# A nanobody against a bacterial integrase catalytic domain

A phenylalanine in a loop, just ahead of a pair of prolines, marks this site on a bacterial integrase catalytic domain-containing protein. Beside it are helices bearing both charged and aromatic side chains.

Target: MLGNLCIERANQVWQIDITYIPMKKGFMYLTAIIDVYSRFIVGWGLSNTLSAASVHQVVDRAIEVYGKPEIINSDQGSQFTCAAWLEKMRNYSIKVSMDGKGRATDNAYIERFWRTVKRDYVYLFPPINGWELEKGLDRFIKRYNFERSHQGINRQKPVDVYKARLKVAA

Starting nanobody: QVQLQESGGGLVEAGGSLRLSCLGSGLVSTLNTMGWFRQAPGKEREFVASIKLANGSTNYADSVKGRFTISRDNAKNTVYLQMSSLKPEDTAVYYCAGRDEEMRIVWGQGTQVTVSS

Computed backbone of the complex, before any changes:
């Protein structure tokens, strides 16, 4: 789906993914949505379960605040291939794109974000519980969006690229 | 600005003890957490221990729990790492780091700890 697409504006393509955050007892699931053009994180949420409801809430809140994308891209995980997910995207009129399982290049944007969060926060000063993790992620992602420059967008901040090329949702 | 300077590294025999110090200077009151990290040759830097400066709460990596103790002296702007029962696996460059409420990190220069068999 994305192989031949020229990504040239904010809210054209979002990538969604889920990663595991190891904790002293077990782990937490972090869902995030990145705007591919700007690298802006439009939504995220923590859950102690891999529930469809938690993923759908992240998407619903992102759309409420930022509008909807033309395309949402994911891997082929069960959360993104099930009928409930596909129906939700159809009801929003969002086109679904899925990468091939194990194709690193298809998830390069969100995978780079995962490495940044883990390297620069979670593995550096490990949070001791889920409450601390959520507070730290809130602050870290705000700094990521509003204060950090990124080489992949000409050393600009995600918020500046997002605002400059914002597509207004219909 | 905050600057951090480590001291106390050196060569020690297995089973021995060593105390590292991290002196902060500048706007040290902006930090809320300080910690120790280490990097062995060819490996990524890893967390060792941290302390919250307001209340003294500590956190330790499992590999050092029970052998290392982090402590602070807020009056001297210094954080310590007391290392005991040292093993050859503890050989690394040890770094002090501080974090503020904005998740900004400041690093020290590192101090070498070598544990001989």
């Amino acid at each position: 789906m994305l192989g031949n697409l020229c990504i040239e504006r904010a809210n054209q393509v979002w990538q969604i993914d889920i990663t595991y955050i190891p904790m002293k007892k077990g782990f937490m699931y972090l869902t995030a949505i990145i705007d591919v053009y700007s690298r802006f994180i439009v939504g995220w949420g923590l859950s102690n379960t891999l529930s469809a409801a938690s993923v759908h809430q992240v998407v619903d809140r992102a759309i409420e605040v930022y509008g909807k994308p033309e395309i949402i891209n994911s891997d082929q995980g069960s959360q993104f291939t099930c009928a409930a997910w596909l129906e939700k995207m159809r009801n929003y009129s969002i086109k679904v794109s899925m990468d091939g399982k194990g194709r690193a290049t298809d998830n390069a944007y969100i995978e780079r974000f995962w490495r940044t969060v883990k390297r620069d926060y979670v593995y550096l000063f490990p949070p001791i519980n889920g409450w601390e993790l959520e507070k730290g992620l809130d602050r870290f992602i705000k700094r990521y969006n509003f204060e950090r420059s990124h080489q992949g967008i000409n050393r600009q901040k995600p918020v500046d690229v997002y605002k400059a090329r914002l597509k207004v949702a219909a | 600005q905050v600057q951090l300077q480590e001291s106390g590294g050196g060569l020690v025999e297995a089973g021995g003890s060593l105390r590292l110090s991290c002196l902060g200077s500048g706007l040290v009151s902006t930090l809320n957490t300080m910690g120790w990290f280490r990097q062995a040759p060819g490996k990524e830097r890893e967390f060792v221990a941290s302390i919250k400066l307001a209340n003294g709460s500590t956190n330790y990596a499992d590999s050092v729990k029970g052998r290392f103790t982090i402590s602070r002296d807020n009056a001297k702007n210094t954080v310590y790492l007391q290392m005991s029962s040292l093993k050859p696996e503890d050989t690394a460059v040890y770094y002090c780091a501080g974090r503020d409420e904005e998740m900004r990190i400041v690093w020290g220069q590192g101090t070498q700890v070598t544990v001989s068999s």

All structures and effects on binding here come from computation, not experiment. Numbering is sequential along each chain rather than by an antibody scheme. Mutations are always in the nanobody, and each candidate is built on and compared with the baseline, the best design so far.

## The F125 loop and R143

What does K52R/R99L, in CDR2 and CDR3, do to the starting design?

Result: It is predicted to bind far better and becomes the baseline. R52 keeps the lysine's salt bridge to target E132, adding packing on F125 and a hydrogen bond to the P126 backbone. Where R99 met only F125, L99 also meets Y121 and L124, plausibly a better match for this nonpolar patch. The pose shifts, bringing binder N32 against F125 and T33 against L124, while F37 and S50 leave F125. Neither mutation can be credited alone.

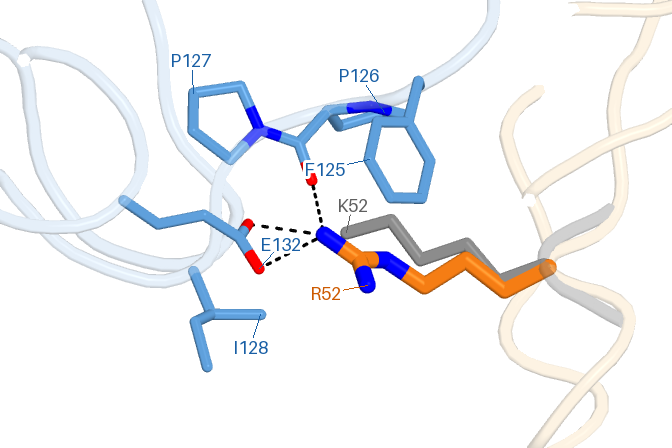
K52R near target F125, P126 and E132, with the old binder laid onto the new pose, the old side chain gray, the new orange and the target blue. Throughout, dashed lines are the polar contacts of just the one model drawn; the discussion ignores those that don't recur across predictions.

How does R52N/L99Y/I105P fare?

Result: It is predicted to be strongly deleterious, and no reliable complex emerges. Asparagine cannot replace R52's salt bridge to target E132. Tyrosine may crowd L99's space, and proline may distort the backbone where I105 meets target D120 and L124.

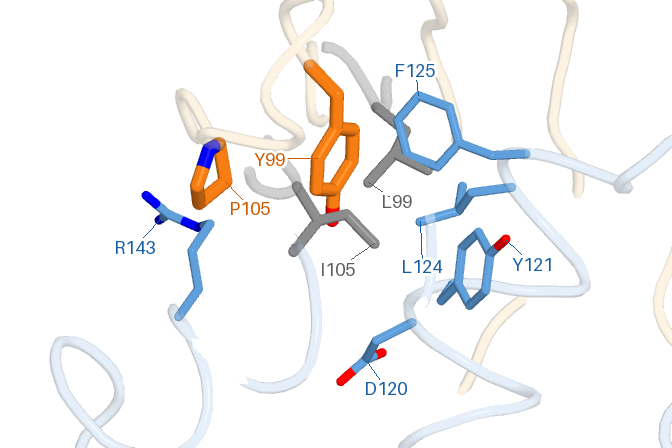
L99Y and I105P near target D120, Y121, L124 and F125.

What follows from N32L/R104A, in CDR1 and CDR3?

Result: The pair is predicted to be helpful and is carried forward. L32 rests on target F125 as asparagine did, but offers the ring a nonpolar partner. A104 still touches target R143, without placing a positive charge beside it. Either change could explain the gain.

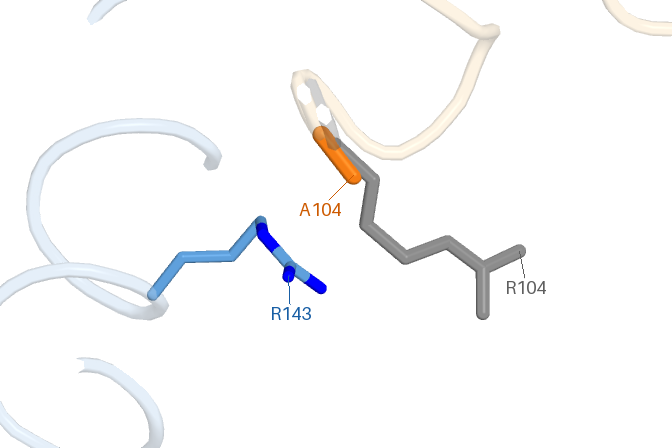
R104A beside target R143.

## Around L124 and the edges of the site

What is the effect of N59D/G98I/L99T?

Result: The candidate is predicted to bind far worse, with no dependable pose. In the baseline, N59 hydrogen-bonds to the target's Y123 backbone, and aspartate lacks its donor group. Isoleucine adds bulk where G98 grazes target L124, while threonine makes position 99 shorter and more polar.

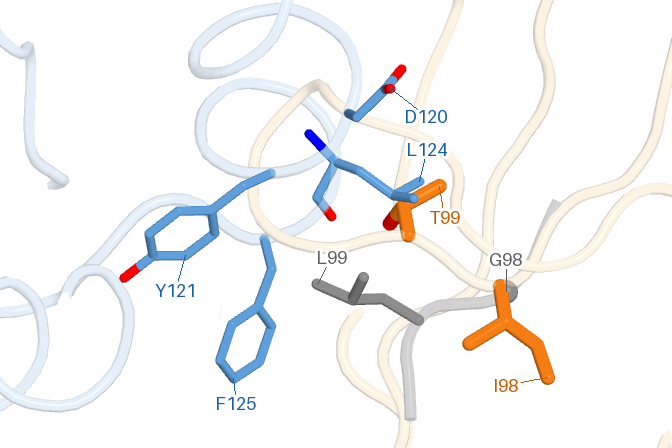
L99T and G98I laid onto the baseline pose near target Y121, L124 and F125.

And S57L/G98P, in CDR2 and CDR3?

Result: These are predicted to be very harmful, leaving the binder's placement uncertain. Leucine cannot make S57's hydrogen bond to target K24. Proline, like isoleucine before it, may not fit a position suited to glycine.

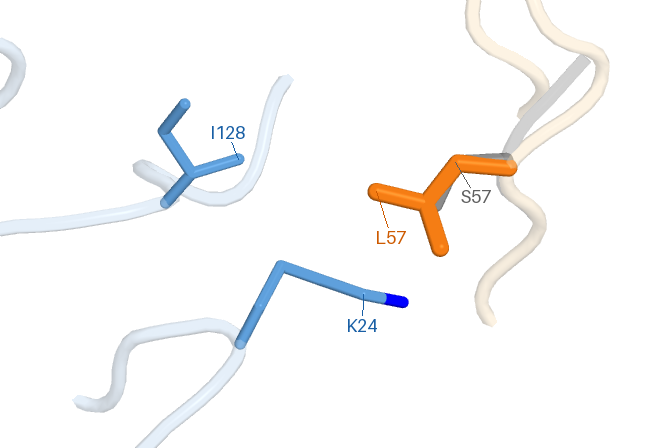
S57L laid onto the baseline pose near target K24 and I128.

What happens with T33V/M34R/E102D?

Result: Far worse binding is predicted, without a trustworthy structure. Valine lacks the hydroxyl with which T33 can bond to the target's L124 backbone. M34 hardly meets the target and typically faces the nanobody's core, where arginine would be disruptive. Aspartate keeps the charge that pairs E102 with target R139.

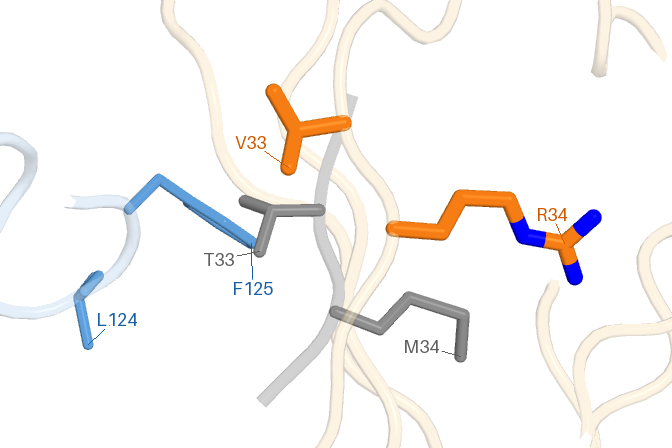
T33V and M34R near target L124 and F125.

How does T33V/E102N compare with the baseline?

Result: It too is predicted to be strongly deleterious and yields no credible pose. M34 is intact, but valine again sits at position 33, and neutral asparagine cannot form E102's salt bridge to target R139. Their effects cannot be separated.

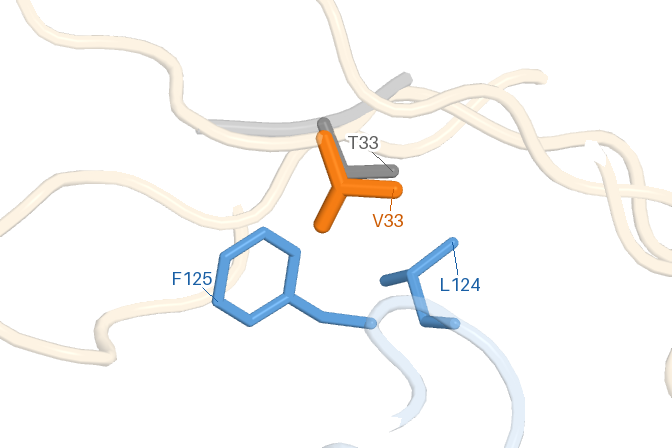
T33V laid onto the baseline pose near target L124 and F125.

What does G35K/A104Y, in CDR1 and CDR3, bring?

Result: The pair is predicted to bind much worse, and no settled complex appears. G35 only brushes target L124, perhaps leaving little room for lysine. Tyrosine also adds a large ring where A104 meets target R143.

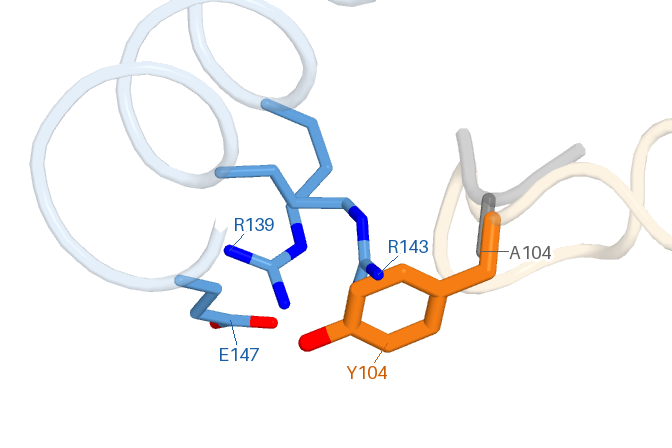
A104Y laid onto the baseline pose near target R139, R143 and E147.

And G35F/A104Q at the same positions?

Result: This is also predicted to be very harmful, with the pose unresolved. Phenylalanine suits target L124 chemically, so size may matter more than polarity at position 35. Glutamine beside target R143 could also contribute.

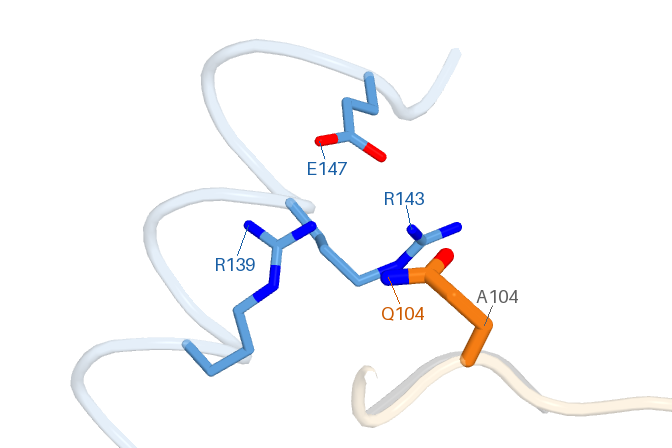
A104Q laid onto the baseline pose near target R139, R143 and E147.

What comes of T33V/L99I/A104N?

Result: Binding is predicted to be far worse, and the binder cannot be placed reliably. Isoleucine branches nearer the backbone than leucine and may fit target Y121, L124 and F125 less well. The recurring V33 and the polar N104 prevent a firm attribution.

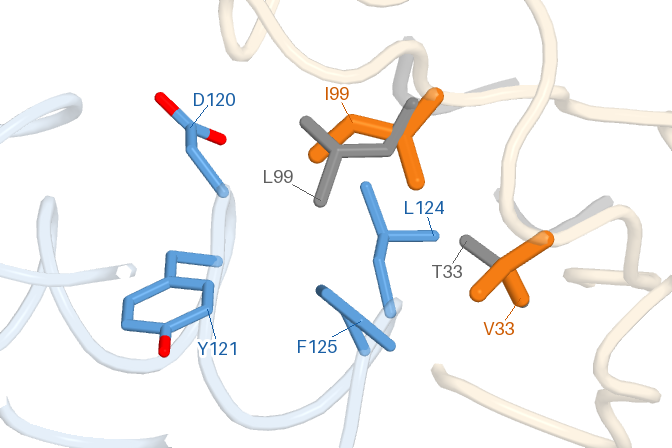
L99I and T33V near target Y121, L124 and F125.

## The R139 helix and the neighbouring loop

What is the effect of T33A/E101N/E102D?

Result: The combination is predicted to be beneficial and becomes the baseline. D102 keeps the salt bridge to target R139 and adds one to R143, although it lies near the like-charged E147. A33 still packs on target L124 and F125 without threonine's hydrogen bond, so losing that bond seems an insufficient explanation for the valine results. Binder F37 loses touch with L124, and position 101 has no consistent contact before or after. The new salt bridge is a plausible, though unisolated, source of the gain.

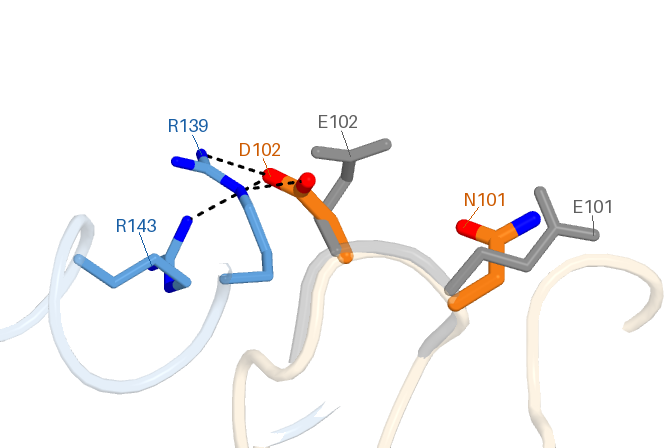
E102D and E101N near target R139 and R143.

How does L32V/G35P/N59Y fare?

Result: It is predicted to bind far worse, with no convincing pose. Valine has less reach toward target F125, proline constrains the backbone near L124, and tyrosine replaces the amide of N59 that bonds to the target's Y123 backbone.

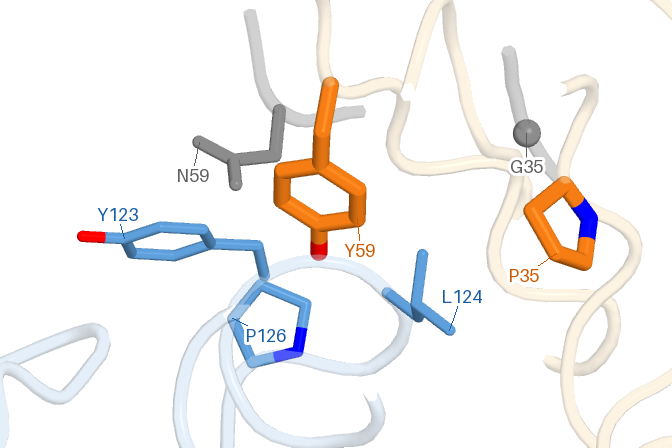
N59Y and G35P near target Y123, L124 and P126.

What about L32W/M34V/R52H?

Result: A strongly deleterious effect is predicted, and the complex is left undefined. Histidine, shorter and mostly neutral, probably cannot span target P126 and E132 as R52 does. Tryptophan may crowd target F125, while valine at position 34 may alter the nanobody's core.

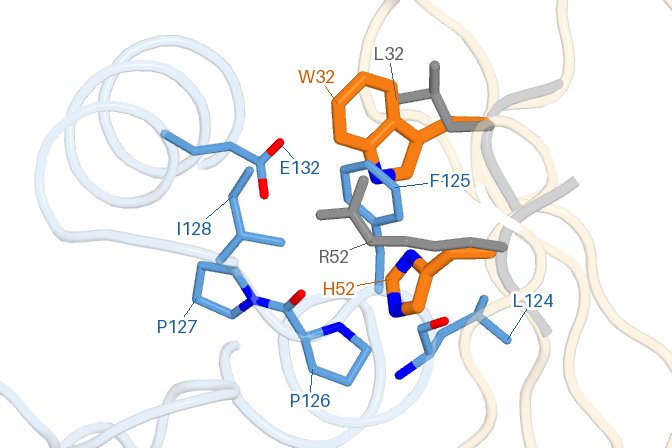
R52H and L32W laid onto the baseline pose near target F125, P126 and E132.

What does L99V/I105F, both in CDR3, do?

Result: It is predicted to bind worse. V99 keeps target L124 and F125 but no longer reaches Y121, which suggests that leucine's length matters. F105 meets target D120 and L124 just as isoleucine does, gaining no new partner.

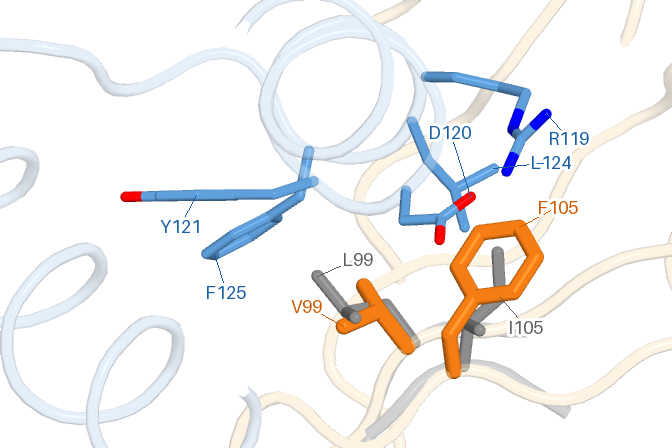
L99V and I105F near target D120, Y121, L124 and F125.

What follows from G35K/S50G/D102N?

Result: The set is predicted to be very harmful, and no reliable pose is found. Glycine removes the side chain of S50, which bonds to the target's Y123 and L124 backbone. Asparagine removes the charge facing target R139 and R143, and lysine again adds bulk at position 35.

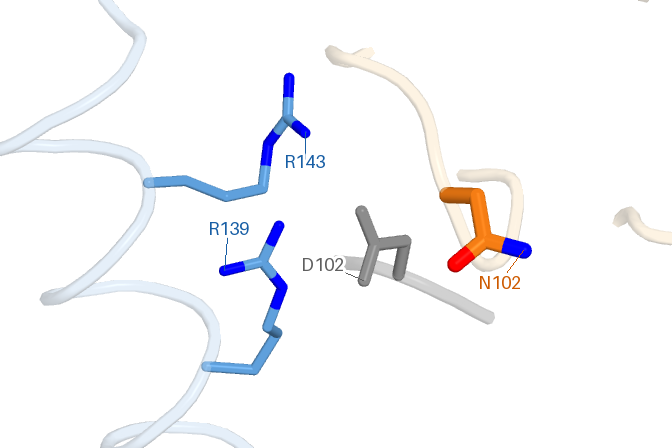
D102N laid onto the baseline pose near target R139 and R143.

And G35A/D102G/A104R?

Result: Much worse binding is predicted. G102 trades the aspartate's salt bridges for a backbone hydrogen bond to target R143. R104 pairs with target E147 but puts positive charge back beside R143. Binder A35 and F37 now pack on target L124, while A33 loses it. Poorer charge matching is a likely cause.

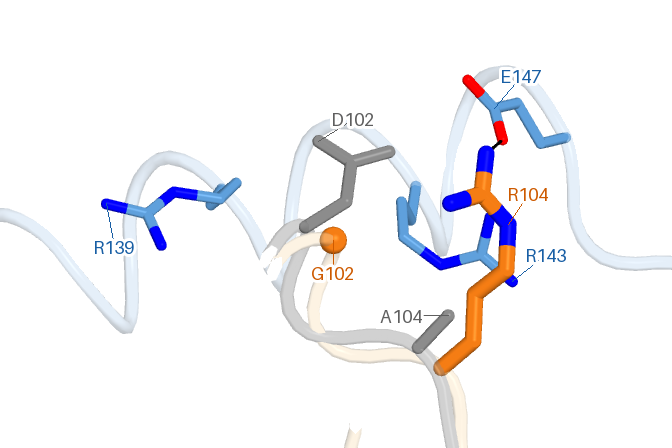
D102G and A104R near target R139, R143 and E147.

What happens with L32S/A33I/D102S?

Result: The candidate is predicted to be strongly deleterious. S32 loses target F125, I33 keeps F125 but loses L124, and S102 only skims R139 and R143. The pose shifts: binder F37 and S50 move onto F125, and S50 gives up its hydrogen bonds to the target backbone. As with valine, a branched, nonpolar residue may sit poorly at position 33.

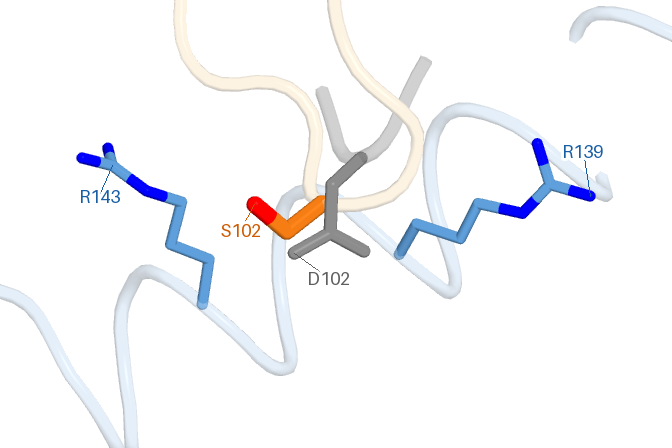
D102S near target R139 and R143.

How does L99W/M103Y, in CDR3, fare?

Result: It is predicted to bind far worse, without a dependable structure. In the baseline, M103 lies among target Y121, G136, R139 and F140, and L99 also touches Y121. Large, rigid rings may overfill this shared space.

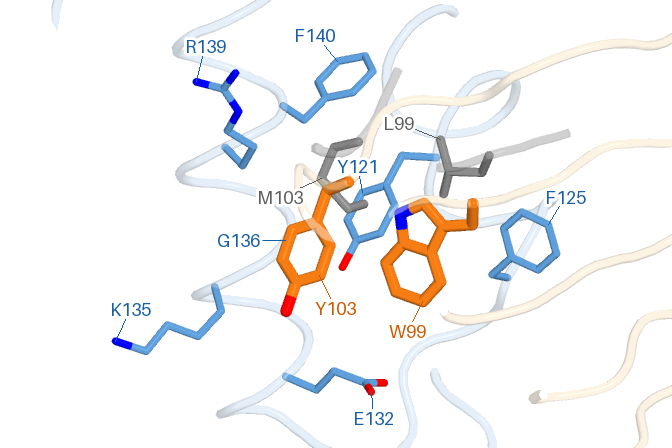
M103Y and L99W near target Y121, F125, G136, R139 and F140.

## What this target wants

The best design overall carries N32L/T33A/K52R/R99L/E101N/E102D/R104A. It is predicted to bind far better than the start, and its modelled interface is confident.

Final nanobody: QVQLQESGGGLVEAGGSLRLSCLGSGLVSTLLAMGWFRQAPGKEREFVASIRLANGSTNYADSVKGRFTISRDNAKNTVYLQMSSLKPEDTAVYYCAGLDNDMAIVWGQGTQVTVSS

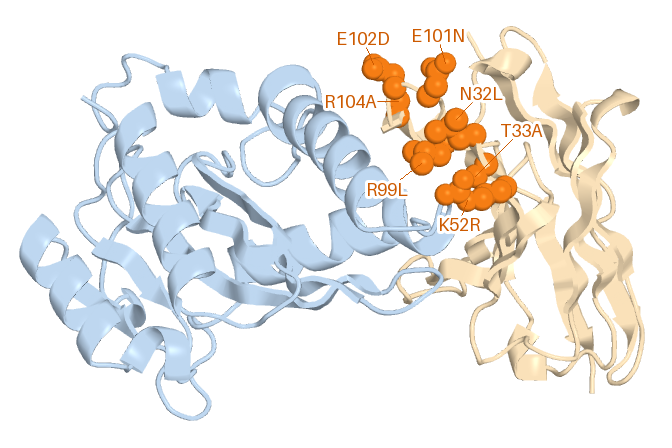
The whole final complex, with the target pale blue, the binder pale orange and side chains that differ from the start as orange spheres.

The predictions favor aliphatic side chains around target Y121, L124 and F125: leucine at binder positions 32 and 99, alanine at 33 and isoleucine at 105, with flexible M103 reaching toward target F140. They favor arginine at 52 for the target's P126 backbone and E132, and aspartate at 102 for R139 and R143, with small, neutral A104 alongside.

Binder S50 and N59 supply hydrogen bonds to the target backbone around Y123, and S57 bonds to K24. In the framework, F47 packs on target Y123 and E44 pairs with R119, though neither was varied.

The predictions disfavor replacing G35 or G98, valine or isoleucine at 33, aromatic rings at 99, positive charge at 104, and losing the charge at 52 or 102. Because every candidate combines mutations, these preferences are inferred from patterns rather than established one position at a time.